# Shaping a nanobody against a bacterial HMA domain

The target is a bacterial HMA domain-containing protein.

Target sequence: MIQFQVEGMSCNHCVGAITRAVQGVDPAARVTADVPAQSVKVDSGADVQALRAAIEEAGYPVKSAA

Starting nanobody, numbered sequentially along the chain: QVQLVESGGGVVQPGRSLRLSCAASGSIGEVFDMGWYRQAPGKQRELVASIDIFYDEINYADSVKGRFTISRDNSKNTMYLQMNSLKPEDTAVYYCYALIFHFLSPPTVEATTYWGQGTQVTVSS

Predicted structure:
Amino acid sequence: MIQFQVEGMSCNHCVGAITRAVQGVDPAARVTADVPAQSVKVDSGADVQALRAAIEEAGYPVKSAA
Amino acid sequence: QVQLVESGGGVVQPGRSLRLSCAASGSIGEVFDMGWYRQAPGKQRELVASIDIFYDEINYADSVKGRFTISRDNSKNTMYLQMNSLKPEDTAVYYCYALIFHFLSPPTVEATTYWGQGTQVTVSS
């Protein structure tokens, strides 16, 4: 379980875009988002830097990953 | 929960057509995107076609552009893949999928991808 703090996630459409990017790395990943908090939790066994890169490439800078 | 059921697969000769259907049932949240993947023996599952609901955008794999058409019927919660000019390399199990939002206690949103069981398409003479 990896929690990302992101920028620019202003609506639920952003959650969909981030989820698609993450599932491009791991098709089995589960994504839970809190838009006001700008946080995304990813349940995946994939490499955290690969997930981060995918989220950033979708247009959402990652401020932190835990 | 959501169930996806594919139908319409079969065995056809090269150059022929098939139409796949994917019917959705259950407690459907807000659909973000939906589409079709396929997996041939010994290969990775690959995207065939998708519909992005929020951006009203349709995408196709290069190998199927101009031959396959994805569409949906909102009144029946059903998605279709029209496959024309079929080639032996189109032989695969075809899976429909839907990425669906479930709105939990605000402000939490869960995005879940649902998959069908697959339908076999075989193109051979």

Every structure and binding effect described here is a computed prediction rather than a measurement.

## CDR3 and CDR2

Should Phe103→Tyr + Val109→Ile go into the affinity-maturation round? Yes; the pair is predicted to boost binding. The starting design has no reliable docking arrangement, but this variant does. In CDR3, Tyr103 hydrogen-bonds to the target's Asn12, while Ile109 rests against Asn12 and Val15 and pairs its backbone with the target's Ala33. The added hydroxyl and hydrophobic bulk may both help. The variant becomes the reference, the best design so far, on which the next trial builds.

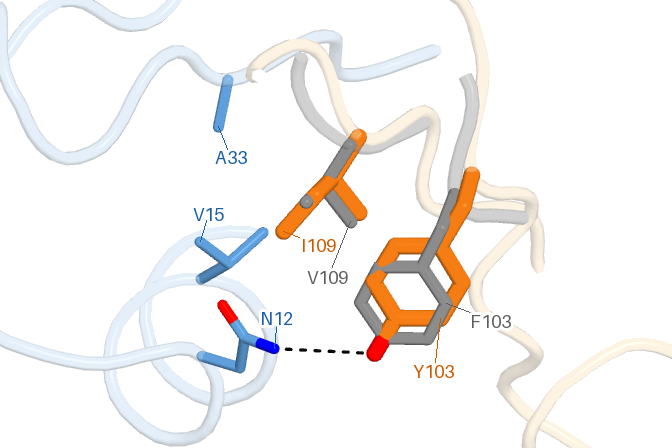
Phe103→Tyr + Val109→Ile beside Asn12, Val15 and Ala33, with old side chains gray, new ones orange and target residues blue. Each close-up shows one of several predicted models, with close polar atoms joined by dashes; some don't hold up in repeat predictions, and the text doesn't count them.

Does predicted binding rise after Asp52→Gln? Yes, it rises. In CDR2, Asp52 only grazes the target's His13 and Arg20, and Gln52 grazes just His13. The new contacts lie elsewhere: the binder's Tyr97 and Leu99 settle against Arg20, and Thr113 hydrogen-bonds to it. Removing a nearby negative charge may free the arginine for these partners. Gln52 joins the reference.

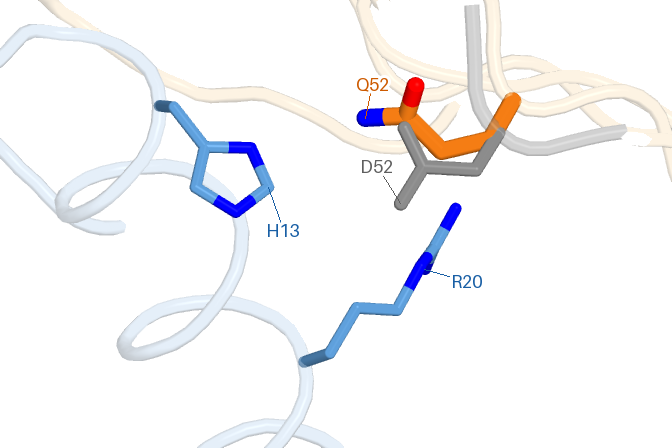
Asp52→Gln with the target's His13 and Arg20.

## CDR1 and the CDR3 loop

Does the Phe32→Met + Asp33→Ser variant hold on to the target more tightly? Seemingly not; its predicted grip loosens sharply, and no dependable pose remains. In the reference's CDR1, Phe32 lies against the target's His13 and Gly16, and Asp33 forms a salt bridge with Arg20. The pair removes both a flat ring and a complementary charge, so either loss could be responsible. Neither substitution is kept.

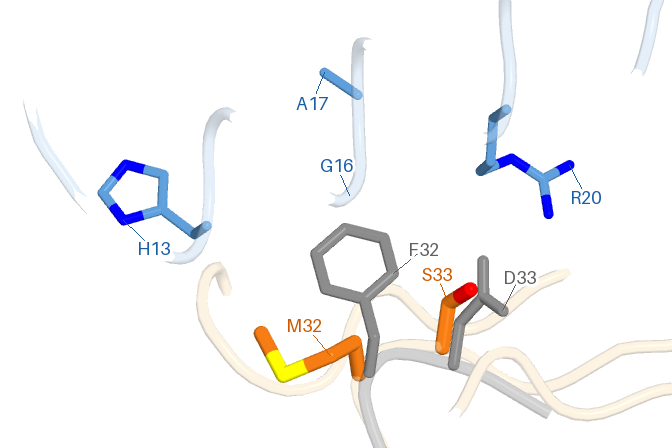
Phe32→Met + Asp33→Ser with the target's His13, Gly16, Ala17 and Arg20.

Would the Phe32→Leu + Ala111→Ser variant bind more weakly than the reference, or more strongly? Much more weakly, by prediction, so it is dropped. Leu32 loses the target's His13 and only brushes Gly16. In CDR3, Ser111 keeps alanine's contact with the target's Thr19 and backbone bond to Val31, and adds a hydrogen bond to Thr19. However, the binder's Tyr97 and Leu99 leave Arg20, and Ile109 leaves Val15. A branched leucine may cover the helix less well than a ring, though serine could also be disruptive.

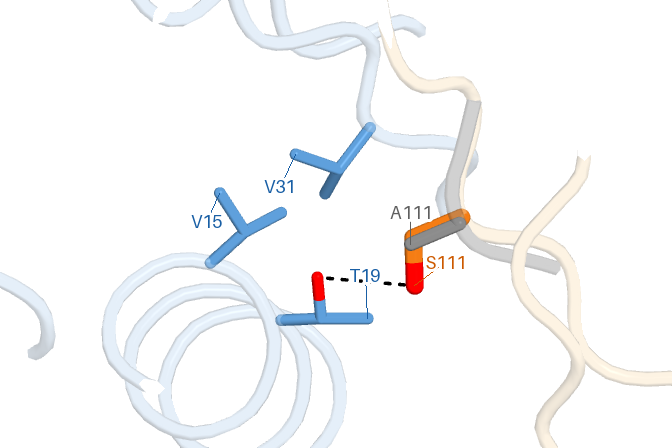
Ala111→Ser with the target's Val15, Thr19 and Val31.

Is Tyr103→Lys + Glu110→Arg a gain, a loss or a wash? A large predicted loss, with no credible pose, and the reference stands. Tyr103 supplies a hydrogen bond to the target's Asn12, and Glu110 a salt bridge to its Arg30. The substitutions remove the ring and put a positive charge opposite that arginine. Repulsion is plausible, but the two effects cannot be separated.

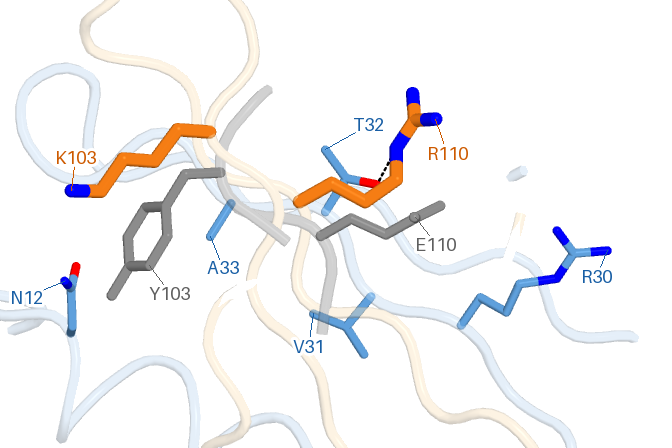
Tyr103→Lys + Glu110→Arg with the target's Asn12 and Arg30 through Ala33.

Does Pro107→Arg make the nanobody bind better? No, predicted binding stays about the same. This CDR3 proline sits against the target's Asp34 and Pro36. Arginine keeps both contacts and adds a salt bridge to Asp34, which may only offset the loss of proline's rigidity. Pro107 stays.

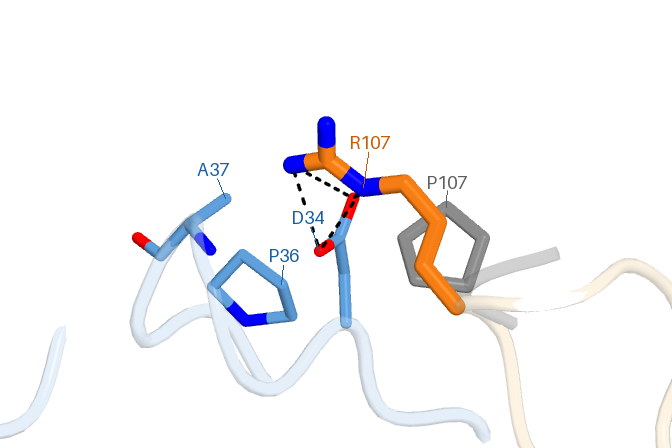
Pro107→Arg with the target's Asp34, Pro36 and Ala37.

Should Phe32→Tyr + Phe101→Leu be carried forward? Yes; it seems to boost binding in the model and becomes the reference. Tyr32 preserves the ring contacts with the target's His13 and Gly16, and hydrogen-bonds to the backbone of Ala17. In CDR3, Leu101 only skims the Asn12, Val15 and Gly16 surface that phenylalanine covered, along with His13. The binder's Tyr103 now leans on Asn12, while the Tyr97 contact with Arg20 and the Glu110 salt bridge disappear. The new hydroxyl is an appealing explanation, but the smaller leucine may also let the loop settle.

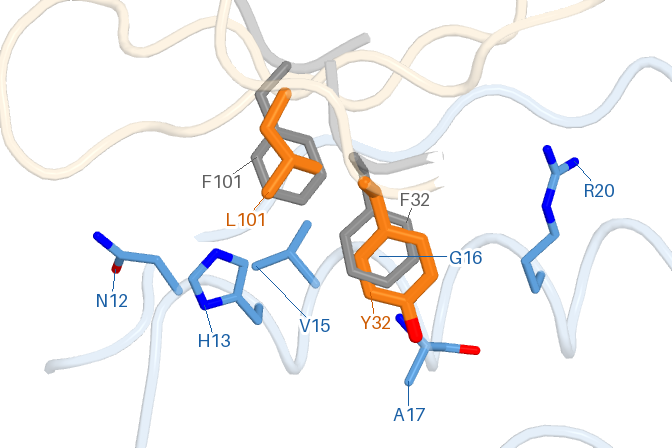
Phe32→Tyr + Phe101→Leu with the target's Asn12, His13, Val15, Gly16, Ala17 and Arg20.

Does predicted binding rise after Asp33→Pro + Pro107→Glu? No, it falls steeply, and the model finds no convincing placement. Proline cannot reproduce Asp33's salt bridge to the target's Arg20 and may distort CDR1. Glu107 replaces a residue touching the target's Pro36 and brings a negative charge near its Asp34. Either could do harm, and both are discarded.

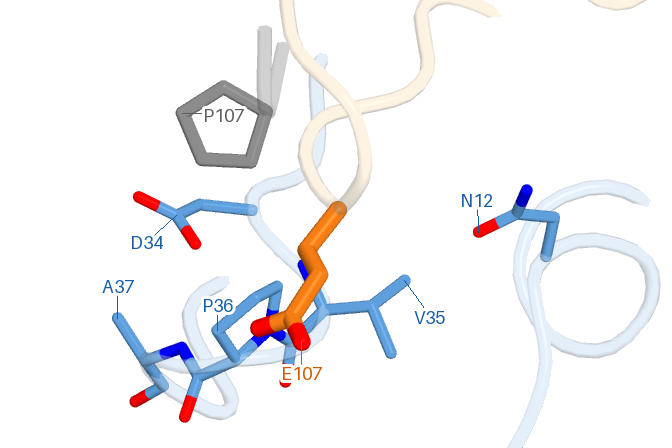
Pro107→Glu, laid onto the earlier design's pose, with the target's Asn12 and Asp34 through Ala37.

## CDR3 along the target's strand

Does the Thr108→Ile variant hold on more tightly? Seemingly not; its predicted grip stays similar. Thr108 makes only glancing contact with the target's Thr32 and Ala33, whereas isoleucine rests against Asp34. A hydrophobic side chain may gain little beside a charged one. The reference is unchanged.

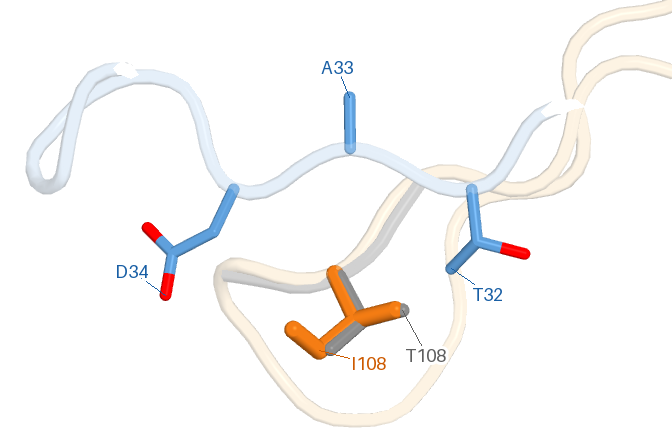
Thr108→Ile with the target's Thr32, Ala33 and Asp34.

Would the Thr108→Ile + Ala111→Gly variant bind more weakly, or more strongly? More strongly, the model suggests, and both substitutions enter the reference. Ile108 again meets the target's Asp34. Gly111 gives up alanine's contact with Thr19 but keeps the backbone bond to Val31, while the binder's Leu101 gains contact with Val15 and Glu110 with Thr32. Since Ile108 alone makes little difference, glycine appears to tip the balance, at least in its company. Losing the methyl group may let CDR3 lie closer to the target.

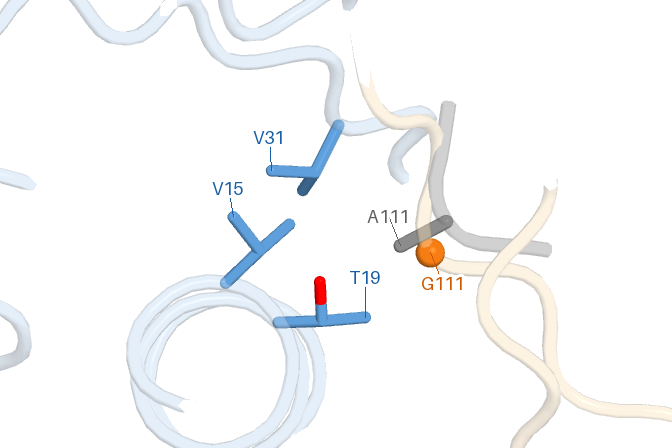
Ala111→Gly with the target's Val15, Thr19 and Val31.

Is Ile109→Thr + Thr113→Gln a gain, a loss or a wash? A predicted loss, so neither is adopted. Thr109 retains contact with the target's Val15 and the backbone bond to Ala33, but swaps isoleucine's packing against Asn12 for a hydrogen bond. Further along CDR3, Thr113 hydrogen-bonds to both Arg20 and Gln23 of the target, whereas glutamine bonds only to Arg20. Less hydrophobic cover, the missing bond or both may account for the drop.

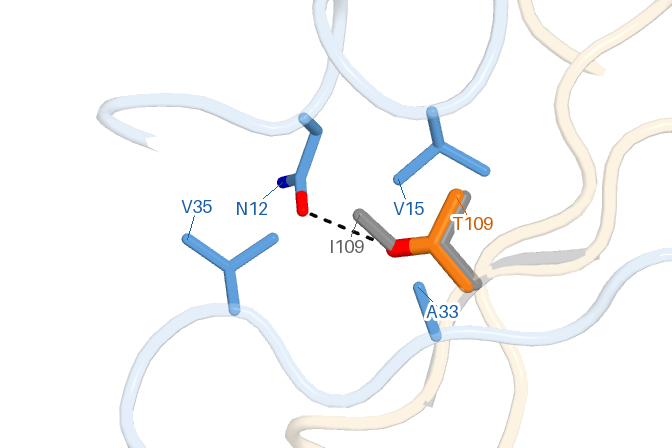
Ile109→Thr with the target's Asn12, Val15, Ala33 and Val35.

## Arg20 and the rim of the site

Does Asp33→Gly make the nanobody bind better? No, it is predicted to bind worse and is set aside. The salt bridge to the target's Arg20 vanishes, and glycine finds no lasting partner. The binder's Glu110 also loses Thr32. New contacts from the binder's Thr113 to Gln23 and Trp115 to Pro27 do not compensate. This single substitution supports a role for the charge pair, although glycine may also loosen CDR1.

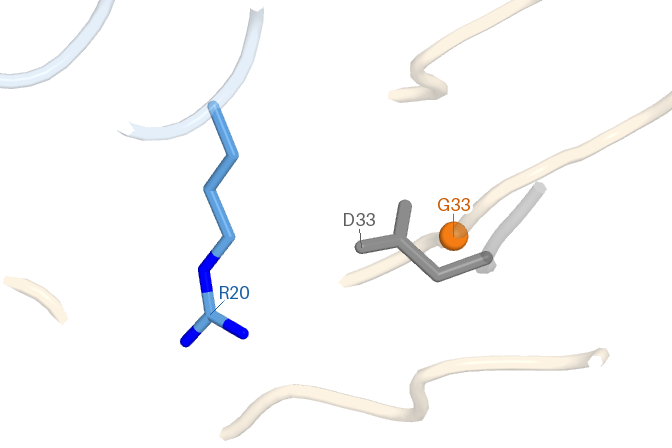
Asp33→Gly with the target's Arg20.

Should Phe54→Tyr + Pro107→Arg go into affinity maturation? It is optional; predicted binding seems unaffected, and the reference stays. In CDR2, either ring at position 54 lies against the target's His13, and the hydroxyl adds no bond. Arg107 keeps the contact with Pro36, forms a salt bridge with Asp34 and pairs its backbone with Val35. Meanwhile, the binder's Glu110 loses the target's Thr32, possibly offsetting these additions.

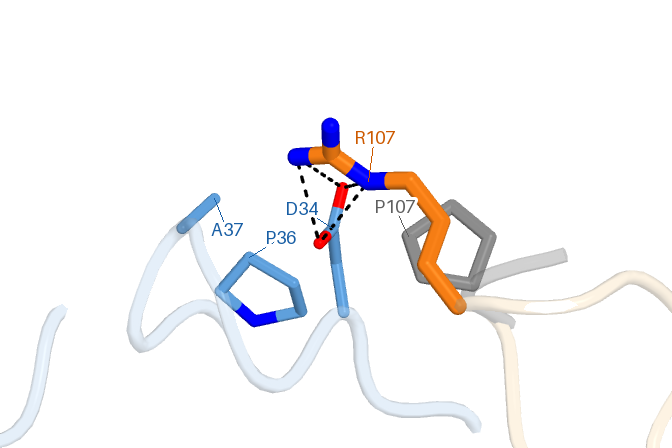
Pro107→Arg with the target's Asp34, Pro36 and Ala37.

Does predicted binding rise after Pro107→Arg + Thr112→Tyr? No, it stays flat, and neither is retained. Arg107 again engages the target's Asp34, Val35 and Pro36. In CDR3, Thr112 has no stable partner, while tyrosine reaches the target's Ala29 and Arg30. The binder's Glu110 shifts from Thr32 to Arg30. Contacts at this rim may be too exposed to add much.

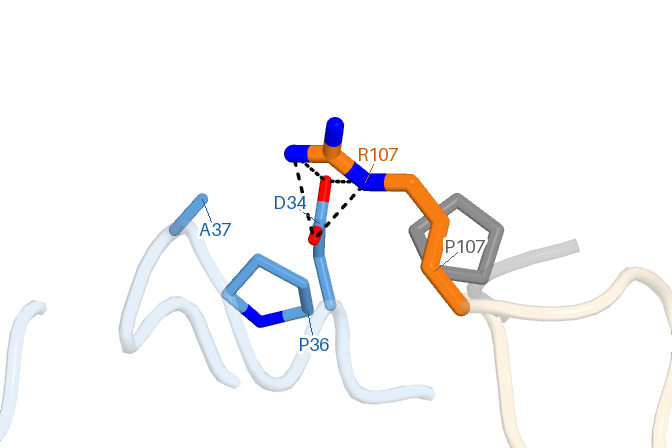
Pro107→Arg beside the target's Asp34, Pro36 and Ala37.

Does Pro107→Arg alone tighten the hold of the current reference? Seemingly not; the modelled grip stays similar, and proline remains. Arginine again adds bonds to the target's Asp34 and Val35, and the binder's Glu110 again loses Thr32. This suggests that Tyr54 and Tyr112 are not masking a benefit from arginine in the paired trials.

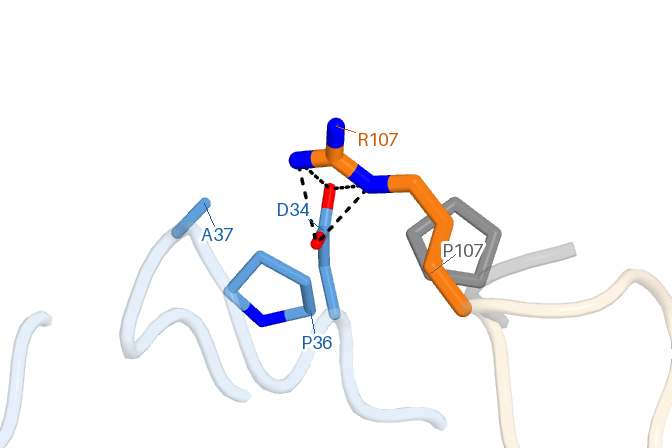
Pro107→Arg near the target's Asp34, Pro36 and Ala37.

Would the Thr112→Tyr + Thr113→Ser variant bind more weakly, or more strongly? Probably neither; the predictions are roughly equal, so both threonines stay. Tyr112 gains the target's Ala29 and Arg30, and the binder's Glu110 moves from Thr32 to Arg30. Ser113 keeps the hydrogen bond to Gln23 but loses the one to Arg20. That bond appears dispensable here, unless the tyrosine compensates.

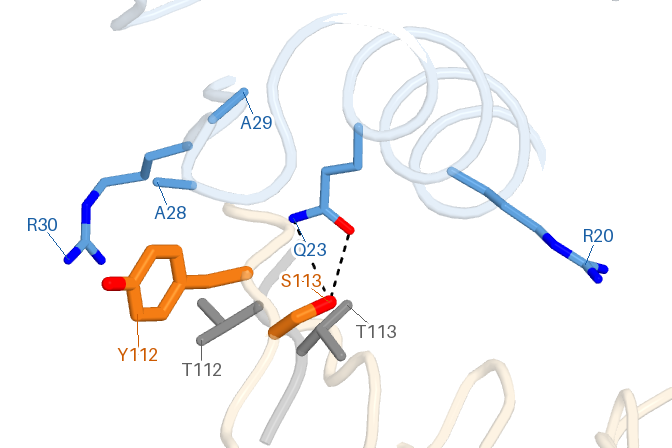
Thr112→Tyr + Thr113→Ser with the target's Arg20, Gln23, Ala28, Ala29 and Arg30.

Is Phe54→Tyr + Thr112→Tyr a gain, a loss or a wash? A predicted wash, leaving the reference as it is. Tyr54 preserves the contact with the target's His13, Tyr112 reaches Arg30, and the binder's Glu110 again trades Thr32 for Arg30. Both positions seem to tolerate tyrosine without rewarding it.

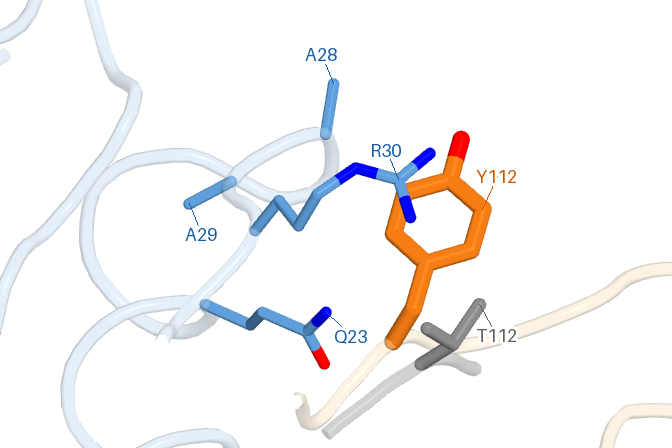
Thr112→Tyr with the target's Gln23, Ala28, Ala29 and Arg30.

## CDR3 against the target's helix

Does Leu99→Val + Thr113→Arg make the nanobody bind better? No, it is predicted to bind far worse and is rejected. Leu99 spans the target's Thr19 and Arg20, but the shorter valine reaches only Thr19. Arg113 touches Gln23 yet loses both of threonine's hydrogen bonds, and it brings a positive charge near Arg20. Both substitutions withdraw contacts from that arginine, which may explain the size of the loss.

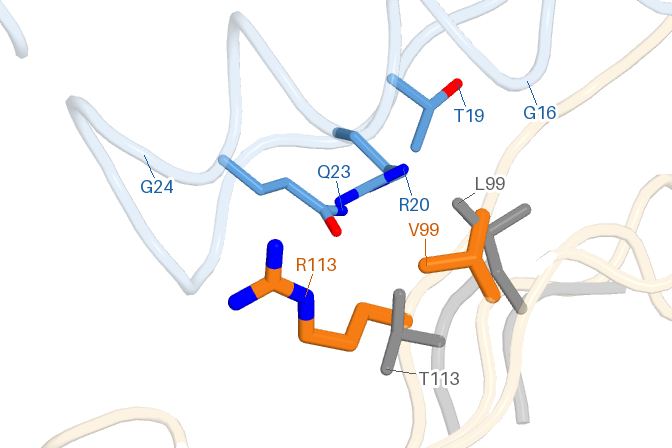
Leu99→Val + Thr113→Arg with the target's Gly16, Thr19, Arg20, Gln23 and Gly24.

Should Leu101→Asn + Gly111→Tyr be carried forward? No; it seems to undermine binding in the model. Asn101 gives up leucine's contacts with the target's His13 and Val15 and merely brushes Asn12. Tyr111 covers Asn12, Val15, Gly16 and Thr19 and bonds to the Asn12 backbone, but glycine's backbone bond to Val31 is gone. Neighboring contacts rearrange, and the binder's Thr113 loses its bond to Gln23. The bulky ring may pry CDR3 from the strand, and the polar asparagine may suit Val15 poorly.

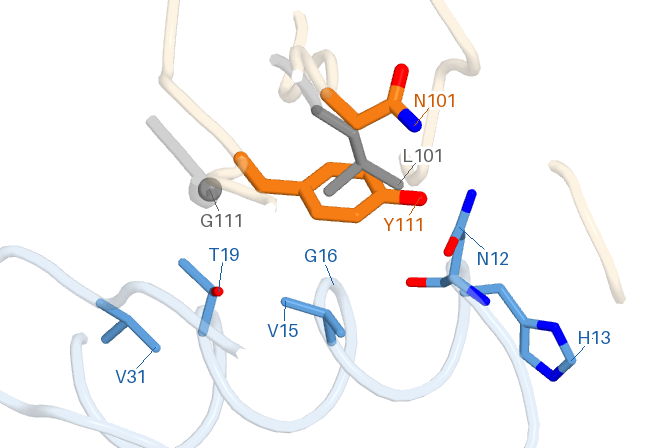
Leu101→Asn + Gly111→Tyr with the target's Asn12, His13, Val15, Gly16, Thr19 and Val31.

## What the target asks of a binder

The best design overall carries Phe32→Tyr + Asp52→Gln + Phe101→Leu + Phe103→Tyr + Thr108→Ile + Val109→Ile + Ala111→Gly. It has a confidently modelled interface and is predicted to bind far better than the start.

Its sequence: QVQLVESGGGVVQPGRSLRLSCAASGSIGEVYDMGWYRQAPGKQRELVASIQIFYDEINYADSVKGRFTISRDNSKNTMYLQMNSLKPEDTAVYYCYALILHYLSPPIIEGTTYWGQGTQVTVSS

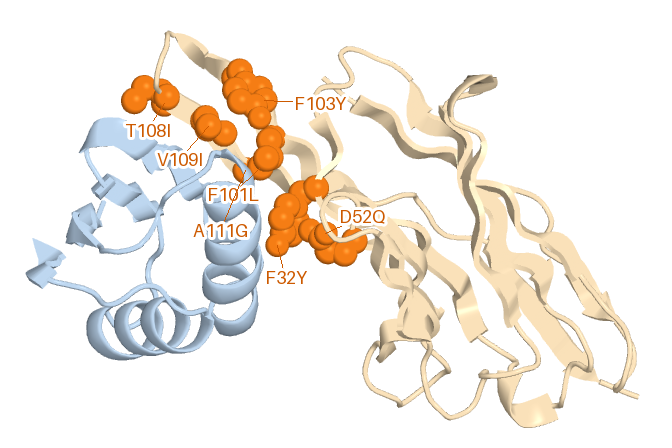
The whole final complex, with the target pale blue, the binder pale orange and side chains that differ from the start as orange spheres.

Along the target's helix, the predictions favor an aromatic ring at binder position 32, with tyrosine covering His13, Gly16 and Ala17. The binder's Glu30 and Phe54 also meet His13. Around the target's Arg20, they favor a negative charge at 33, leucine at 99, a small hydroxyl-bearing residue at 113 and neutral glutamine over aspartate at 52. The target's Asn12 and Val15 are best served by the binder's Leu101, Tyr103 and Ile109.

Along the strand, they favor backbone pairing from binder positions 109 and 111 to the target's Ala33 and Val31, with glycine at 111. Extra contacts from 107, 108 or 112 bring little predicted benefit by themselves.

The clearest thing to avoid is losing the binder's Asp33. Evidence from paired substitutions also argues against a non-aromatic residue at 32, a shorter one at 99, polar replacements at 101 or 109, bulk at 111, glutamate at 107, and positive charge at 103, 110 or 113.